# Substitutions in a minibinder against a plant GST C-terminal domain-containing protein

Target sequence: MNCYSEDRGSKIFSSFIKFLKSKDPNDGSEQALVDELSSLDQHLKDNGPFINGEAISAADLSLAPKLFHLETCLSHFKGWNVPENLTHVHAYMKLLFEQESFKKTKAEKQYVIAGWEPKVNA

Starting binder, 77 residues: SNLSEEELERLLVIQKIIAYYLLGDKTISSEDIKSVLEQKVPELKKILENEEKYEKEFPDKELFKESMDFIRKFLNQ

In silico complex, binder last:
Amino acid sequence: MNCYSEDRGSKIFSSFIKFLKSKDPNDGSEQALVDELSSLDQHLKDNGPFINGEAISAADLSLAPKLFHLETCLSHFKGWNVPENLTHVHAYMKLLFEQESFKKTKAEKQYVIAGWEPKVNA
Amino acid sequence: SNLSEEELERLLVIQKIIAYYLLGDKTISSEDIKSVLEQKVPELKKILENEEKYEKEFPDKELFKESMDFIRKFLNQ
């Protein structure tokens, strides 16, 4: 069984932050994030629909808020969305964001955006 | 609210913990929950030290409070 490590989710999130703050389109930050998301897409294709198969696990609970912040902030601040060819990531985000545990715990998008705005504009 | 990057990441940890609390051991095994929380003890302490600040970022105040009590019980074992 392939377990998606906390390190992989941390790489996605750190790559997201770097791209989110980037002011140079040629610094490679976008491609670095796409590479991490592509790795996640392949993992989900091979092992999904959740990170560890048919049942939700701790890895999914770790990834859900990270992907929500990523989706919310990159759309708002960069006009950027996860590439459409990463269909397993898109299906995964839909699956995670519809979980009751996520809906009951998520911050509203406006608060997510407000929290990141000073960091983006710094 | 004006949170640092570290504090924004801490909100993600809090959201995960609230999800553990909601799901209990029927969906995520108690052993897995315990293992994750044991790796996060310093972070759990920081969450509790700034509880009022983080509460403001979550819409369901009762659930947040229950989840903080869940953390306290874990740390007192």

The target was a GST C-terminal domain-containing protein from Mesangiospermae. The binder's first helix lay across a mostly helical site, where the target's nonpolar F13, L61, P65 and W116 sat among polar residues such as E6, K21 and T105. All structures and outcomes were computed, and none was measured.

## Y20F and L63Y

Binder Y20, in helix 1, rested on target A58 and L61, while L63, in helix 3, grazed target K104 and T105. When Y20F and L63Y went into the binder, predicted affinity fell sharply. No reliable pose emerged to separate the lost hydroxyl from the added bulk.

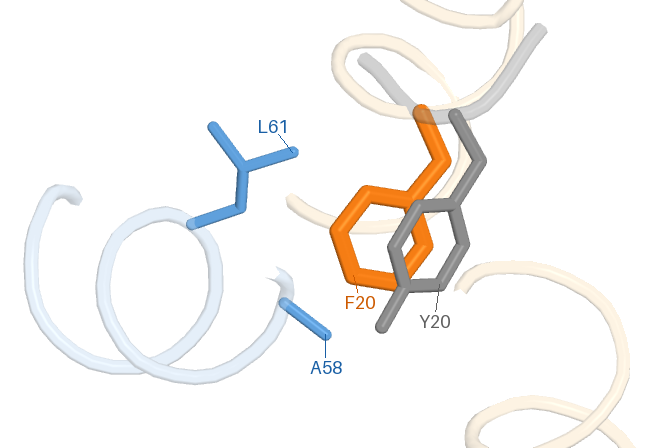
Y20F beside target A58 and L61, with the old side chain gray, the new one orange and target residues blue. The close-ups each come from a single predicted structure, whose polar contacts are dashed; the text follows the consensus of the predictions, so the two can differ.

## L8F and L12A

In helix 1, L8 lay against target G115, W116 and K119, and L12 against target F13, P65, K66 and H69. With L8F and L12A made, modelled recognition deteriorated greatly. The binder's placement was uncertain, but alanine may have left too little nonpolar contact.

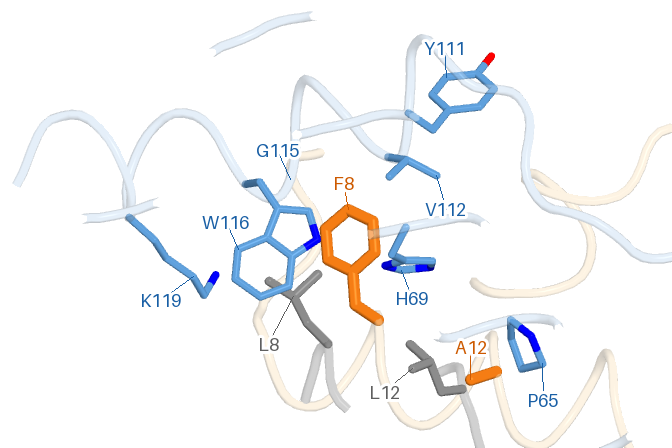
L8F and L12A near target P65, H69, W116 and K119.

## K16Y and L63E

Binder K16, in helix 1, formed a salt bridge with target E6 and touched L61 and S62, while binder L63 sat at the rim. The K16Y/L63E variant was predicted to bind less strongly than the parent. Without a dependable pose, the cause remained open.

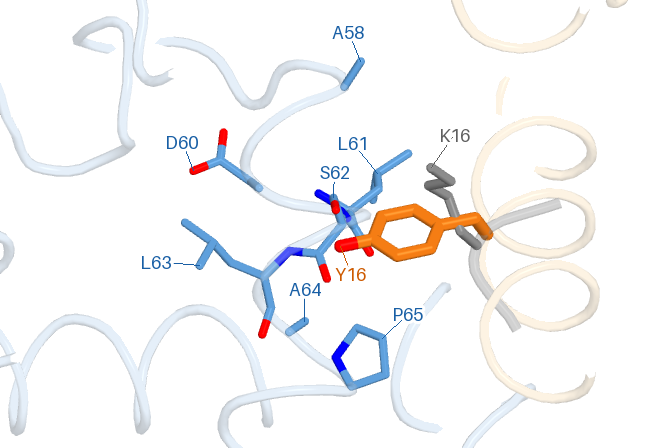
K16Y laid onto the parent's pose, near target L61, S62 and P65.

## Y20D and F58H

Binder Y20 covered target A58 and L61, and the binder's loop residue F58 brushed target T105. Here Y20D with F58H lowered predicted binding steeply. No clear pose resulted, though a carboxylate would probably suit that nonpolar patch poorly.

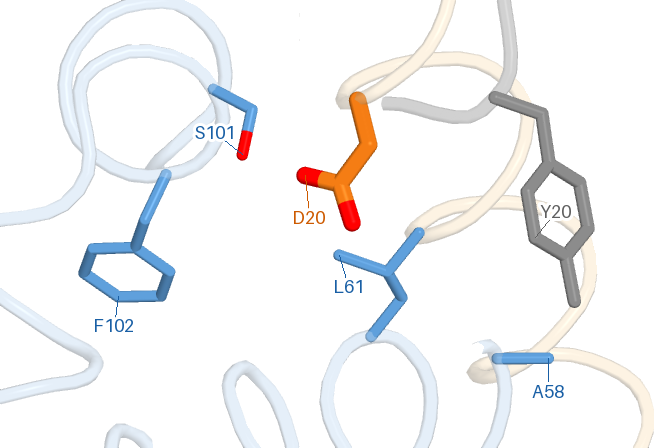
Y20D laid onto the parent's pose, near target A58, L61, S101 and F102.

## K16Q and D32E

Binder K16 paired with target E6, whereas D32, in helix 2, had no steady partner. When K16Q and D32E went in, predicted affinity rose greatly, and this variant became the parent. In a shifted pose, Q16 met target L61, P65 and F102 and hydrogen-bonded to T105, while binder E32 bonded to the backbone of target A58. A neutral amide may be easier to bury than lysine, and glutamate reaches farther than aspartate, but neither effect was isolated.

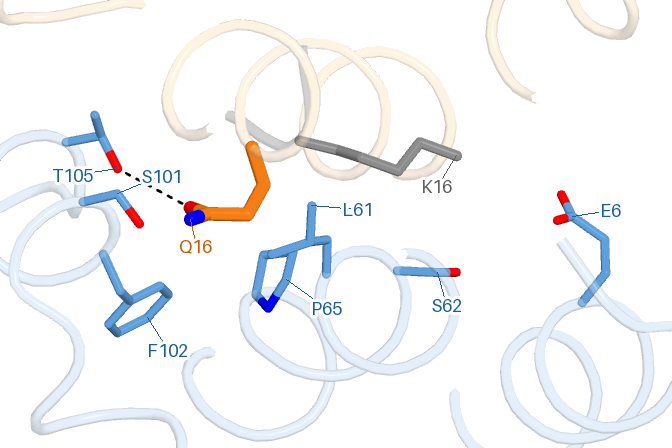
K16Q among target E6, L61, P65, F102 and T105.

## S1N and P59I

The binder's loop residues S1 and P59 touched target G115 and A107, respectively. Once S1N and P59I were made, computed recognition deteriorated severely. N1 only grazed target G115, and I59 target E108. The pose moved, and binder E9 lost its bonds to target S10 and K66. Losing proline may have loosened the loop.

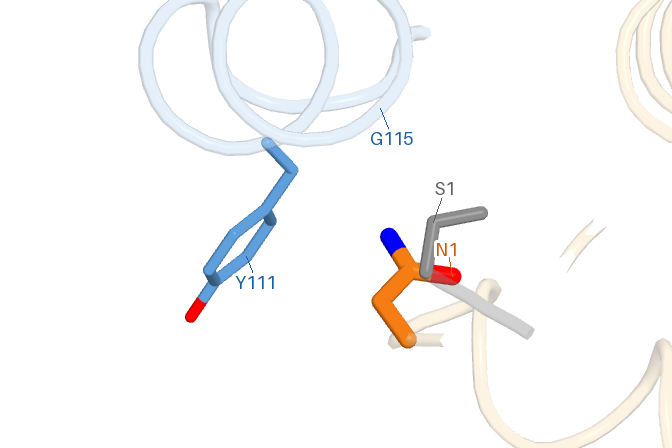
S1N near target Y111 and G115, with the parent laid onto the new pose.

## E5H and P59Y

E5, early in helix 1, formed a salt bridge with target K21 and touched I17, while binder P59 met target A107. The E5H/P59Y variant was expected to bind far less strongly than the parent. It could not be placed reliably, and losing the charge opposite K21 was one plausible cause.

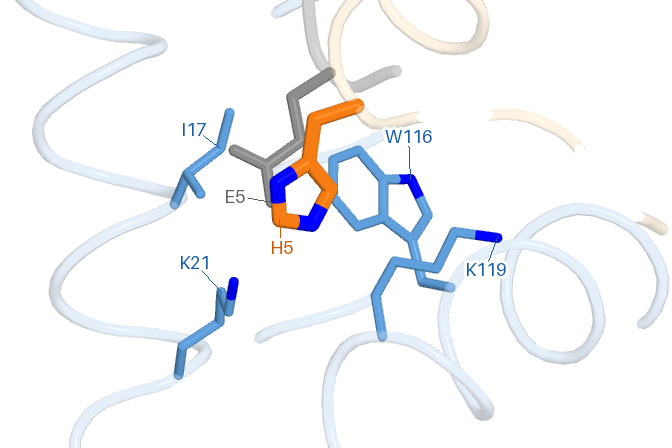
E5H near target I17, K21, W116 and K119.

## E9M and L12P

Binder E9 bonded to target S10 and K66 and touched F13, while binder L12 contacted target F13, P65 and H69. Here E9M with L12P raised predicted binding, and both were carried forward. The pose shifted, setting M9 on target F13 and I17, while P12 kept leucine's partners and added target K66. Proline usually strains a helix, but its compact nonpolar ring may have fitted this surface.

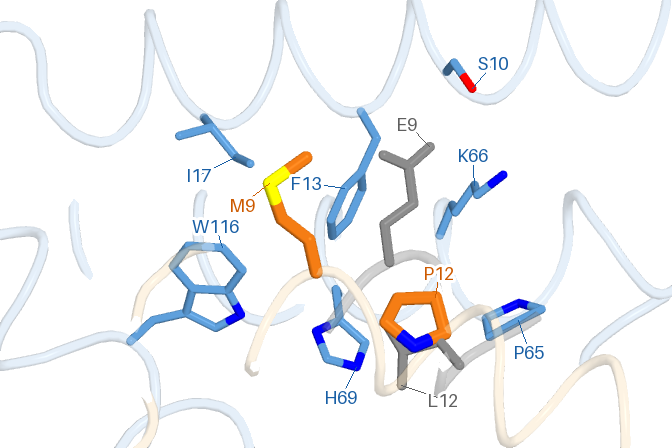
L12P and E9M near target F13, I17, P65, K66 and H69.

## Q16K and I28V

Binder Q16 now hydrogen-bonded to target E6 and touched L61 and S62. The binder's loop residue I28 nestled against target I56, S57, A58 and L61. When Q16K and I28V were introduced, predicted affinity fell heavily, leaving no trustworthy pose. Restored charge, a shorter side chain or both could have been responsible.

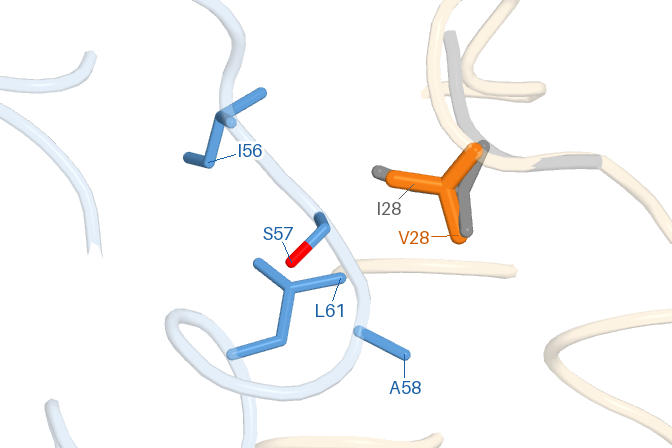
I28V beside target I56, S57, A58 and L61.

## E32D and V36M

In helix 2, E32 bonded to the backbone of target A58, and V36 touched target N2 and E6. With E32D and V36M made, modelled recognition deteriorated. D32 held no steady contact, M36 met target A58, and binder Q16 lost its bond to target E6. Aspartate was probably too short to reach the backbone, although methionine may also have interfered.

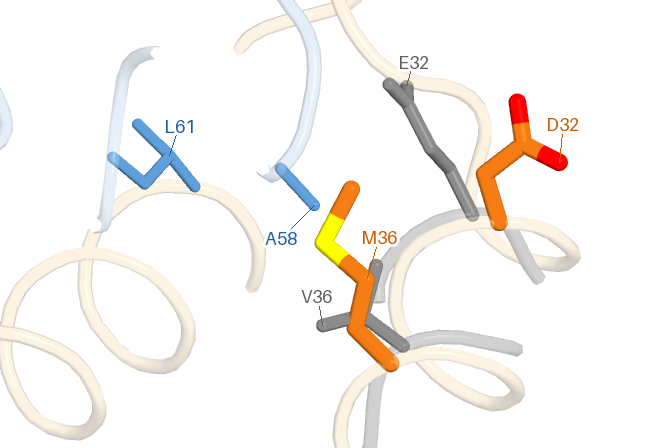
V36M and E32D near target A58 and L61, with the parent laid onto the new pose.

## L23Y and E32N

L23, in helix 1, leaned on target L61 and S101, while binder E32 engaged target A58. The L23Y/E32N variant was predicted to bind much less strongly than the parent. Its pose was unresolved, but the shorter asparagine may have forfeited the backbone bond.

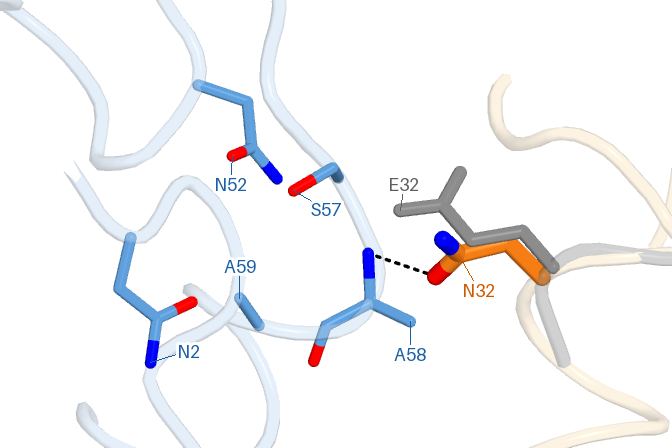
E32N near target S57, A58 and A59.

## S35A and E57R

In helix 2, S35 skimmed target N2, and E57 target A107. Here S35A with E57R kept predicted binding about steady, and the parent was retained. A35 had no stable contact and R57 only brushed target A107 and Y111, suggesting that both were peripheral in this pose.

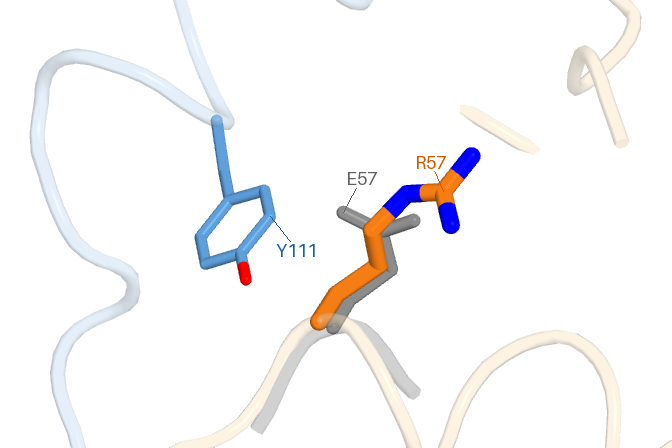
E57R beside target Y111.

## Q15L and P59D

Q15, in helix 1, hydrogen-bonded to target T105 and lay against P65 and F102. Binder P59 grazed target K104 and K106. When Q15L and P59D went in, predicted affinity fell sharply. The pose shifted, L15 held no steady contact, and D59 sat near target E108. Both the lost hydrogen bond and repulsion between the acids could have contributed.

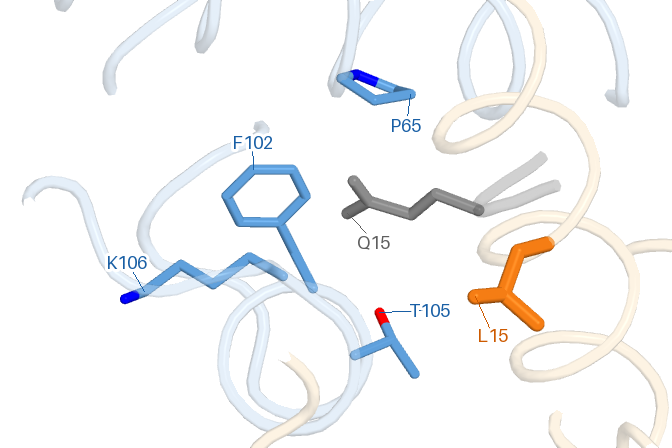
Q15L near target P65, F102, T105 and K106.

## M9E and Q39N

Binder M9 rested on target F13 and I17, and Q39, in helix 2, on target C3. With M9E and Q39N made, computed recognition continued essentially unaltered, and neither was kept. N39 lost its contact, but E9 retained methionine's partners, perhaps through its methylene groups. Methionine therefore seemed dispensable here.

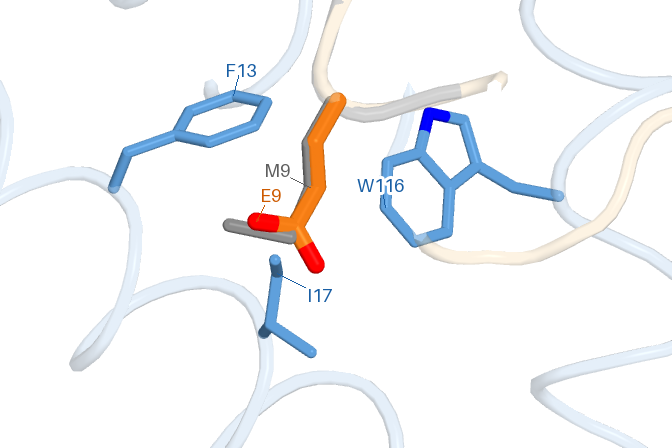
M9E near target F13, I17 and W116.

## E5R and Q15M

Binder E5 paired with target K21 and touched K119, while binder Q15 bonded to target T105. The E5R/Q15M variant was expected to bind far more weakly than the parent. No credible pose was found, but arginine could have repelled the lysines, and methionine lacked glutamine's hydrogen-bonding amide.

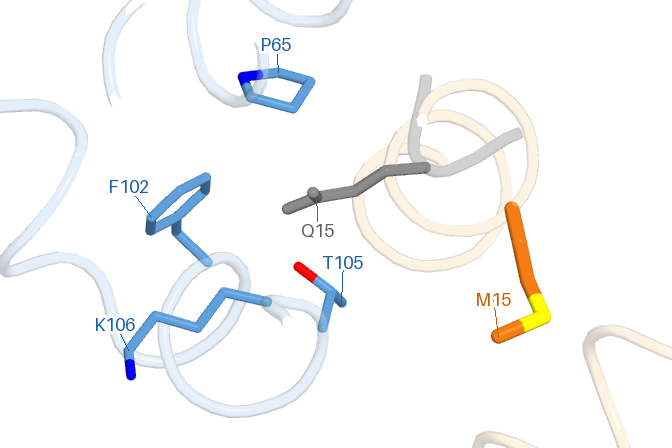
Q15M near target P65, F102, T105 and K106.

## Q16I and E32N

Binder Q16 and E32 hydrogen-bonded to target E6 and A58, respectively. Here Q16I with E32N lowered predicted binding greatly. The placement was uncertain, though both bonds were plausibly lost.

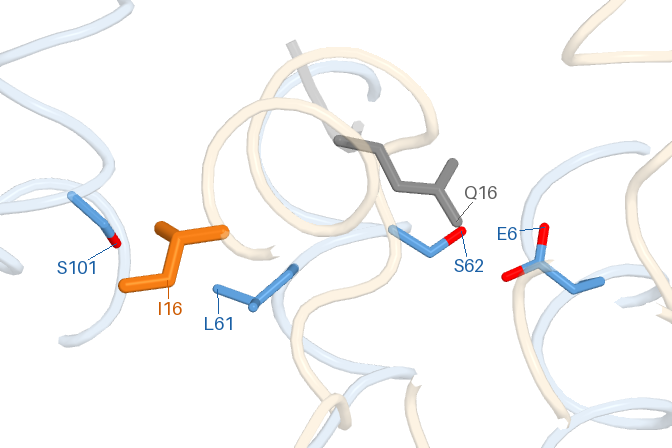
Q16I laid onto the parent's pose, near target E6, L61, S62 and S101.

## L8F and L23Y

Binder L8 contacted target G115, W116 and K119, and binder L23 met target L61 and S101. When L8F and L23Y went in together, predicted affinity rose, and both were kept. In a shifted pose, F8 retained leucine's partners, Y23 lay on target K104, and binder M9 gained target P65, K66 and H69. The aromatic rings may have suited the tryptophan and the long lysine side chains.

Each substitution had appeared in a much poorer variant. That cast suspicion on their earlier companions, L12A and E32N, although L8F had then been tested in a different parent.

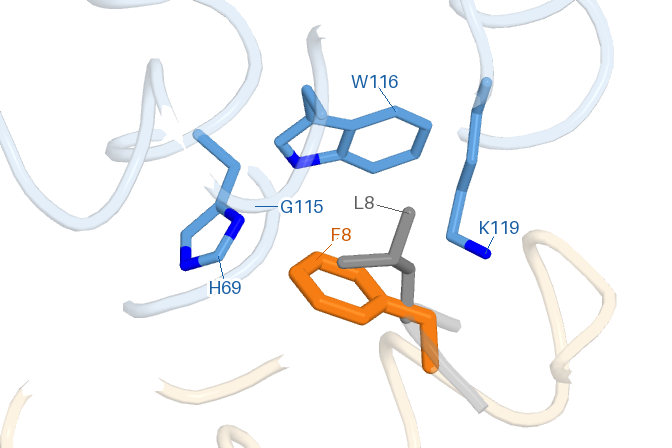
L8F near target H69, G115, W116 and K119.

## The resulting design and the target's preferences

The best design carried L8F, E9M, L12P, K16Q, L23Y and D32E, and was predicted to bind far better than the start.

Final sequence: SNLSEEEFMRLPVIQQIIAYYLYGDKTISSEEIKSVLEQKVPELKKILENEEKYEKEFPDKELFKESMDFIRKFLNQ

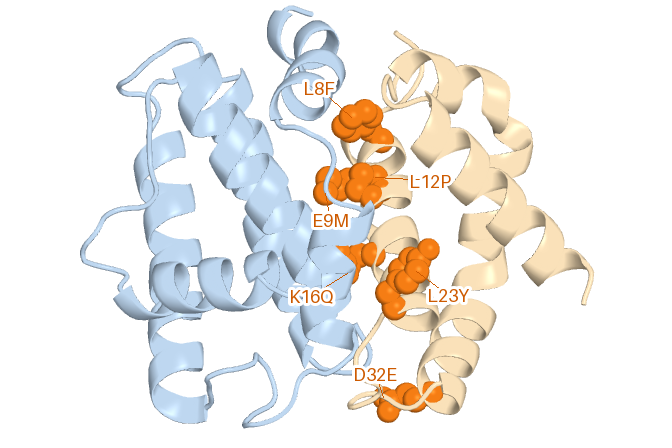
The final complex, with the target pale blue, the binder pale orange and side chains that differ from the start as orange spheres.

Helix 1 carried most of the interface, though paired substitutions left each position's preference an inference. The predictions favored an acid at binder position 5 opposite target K21, and aromatics at 8 and 23 against target W116 and K104. They favored proline at 12 near target H69, with either methionine or glutamate at 9, and glutamine at 16, which finally bonded to target S101 and T105. Binder Y20 and I28 covered the nonpolar patch at target I56 and L61 and were best left in place.

The predictions also favored keeping binder Q15 and E32, although neither was among the final pose's contacts. They disfavored variants that removed the acid at binder position 5, put alanine at 12, replaced the amide at 15 or 16, shortened the side chain at 28 or 32, or replaced Y20, P59 or L63.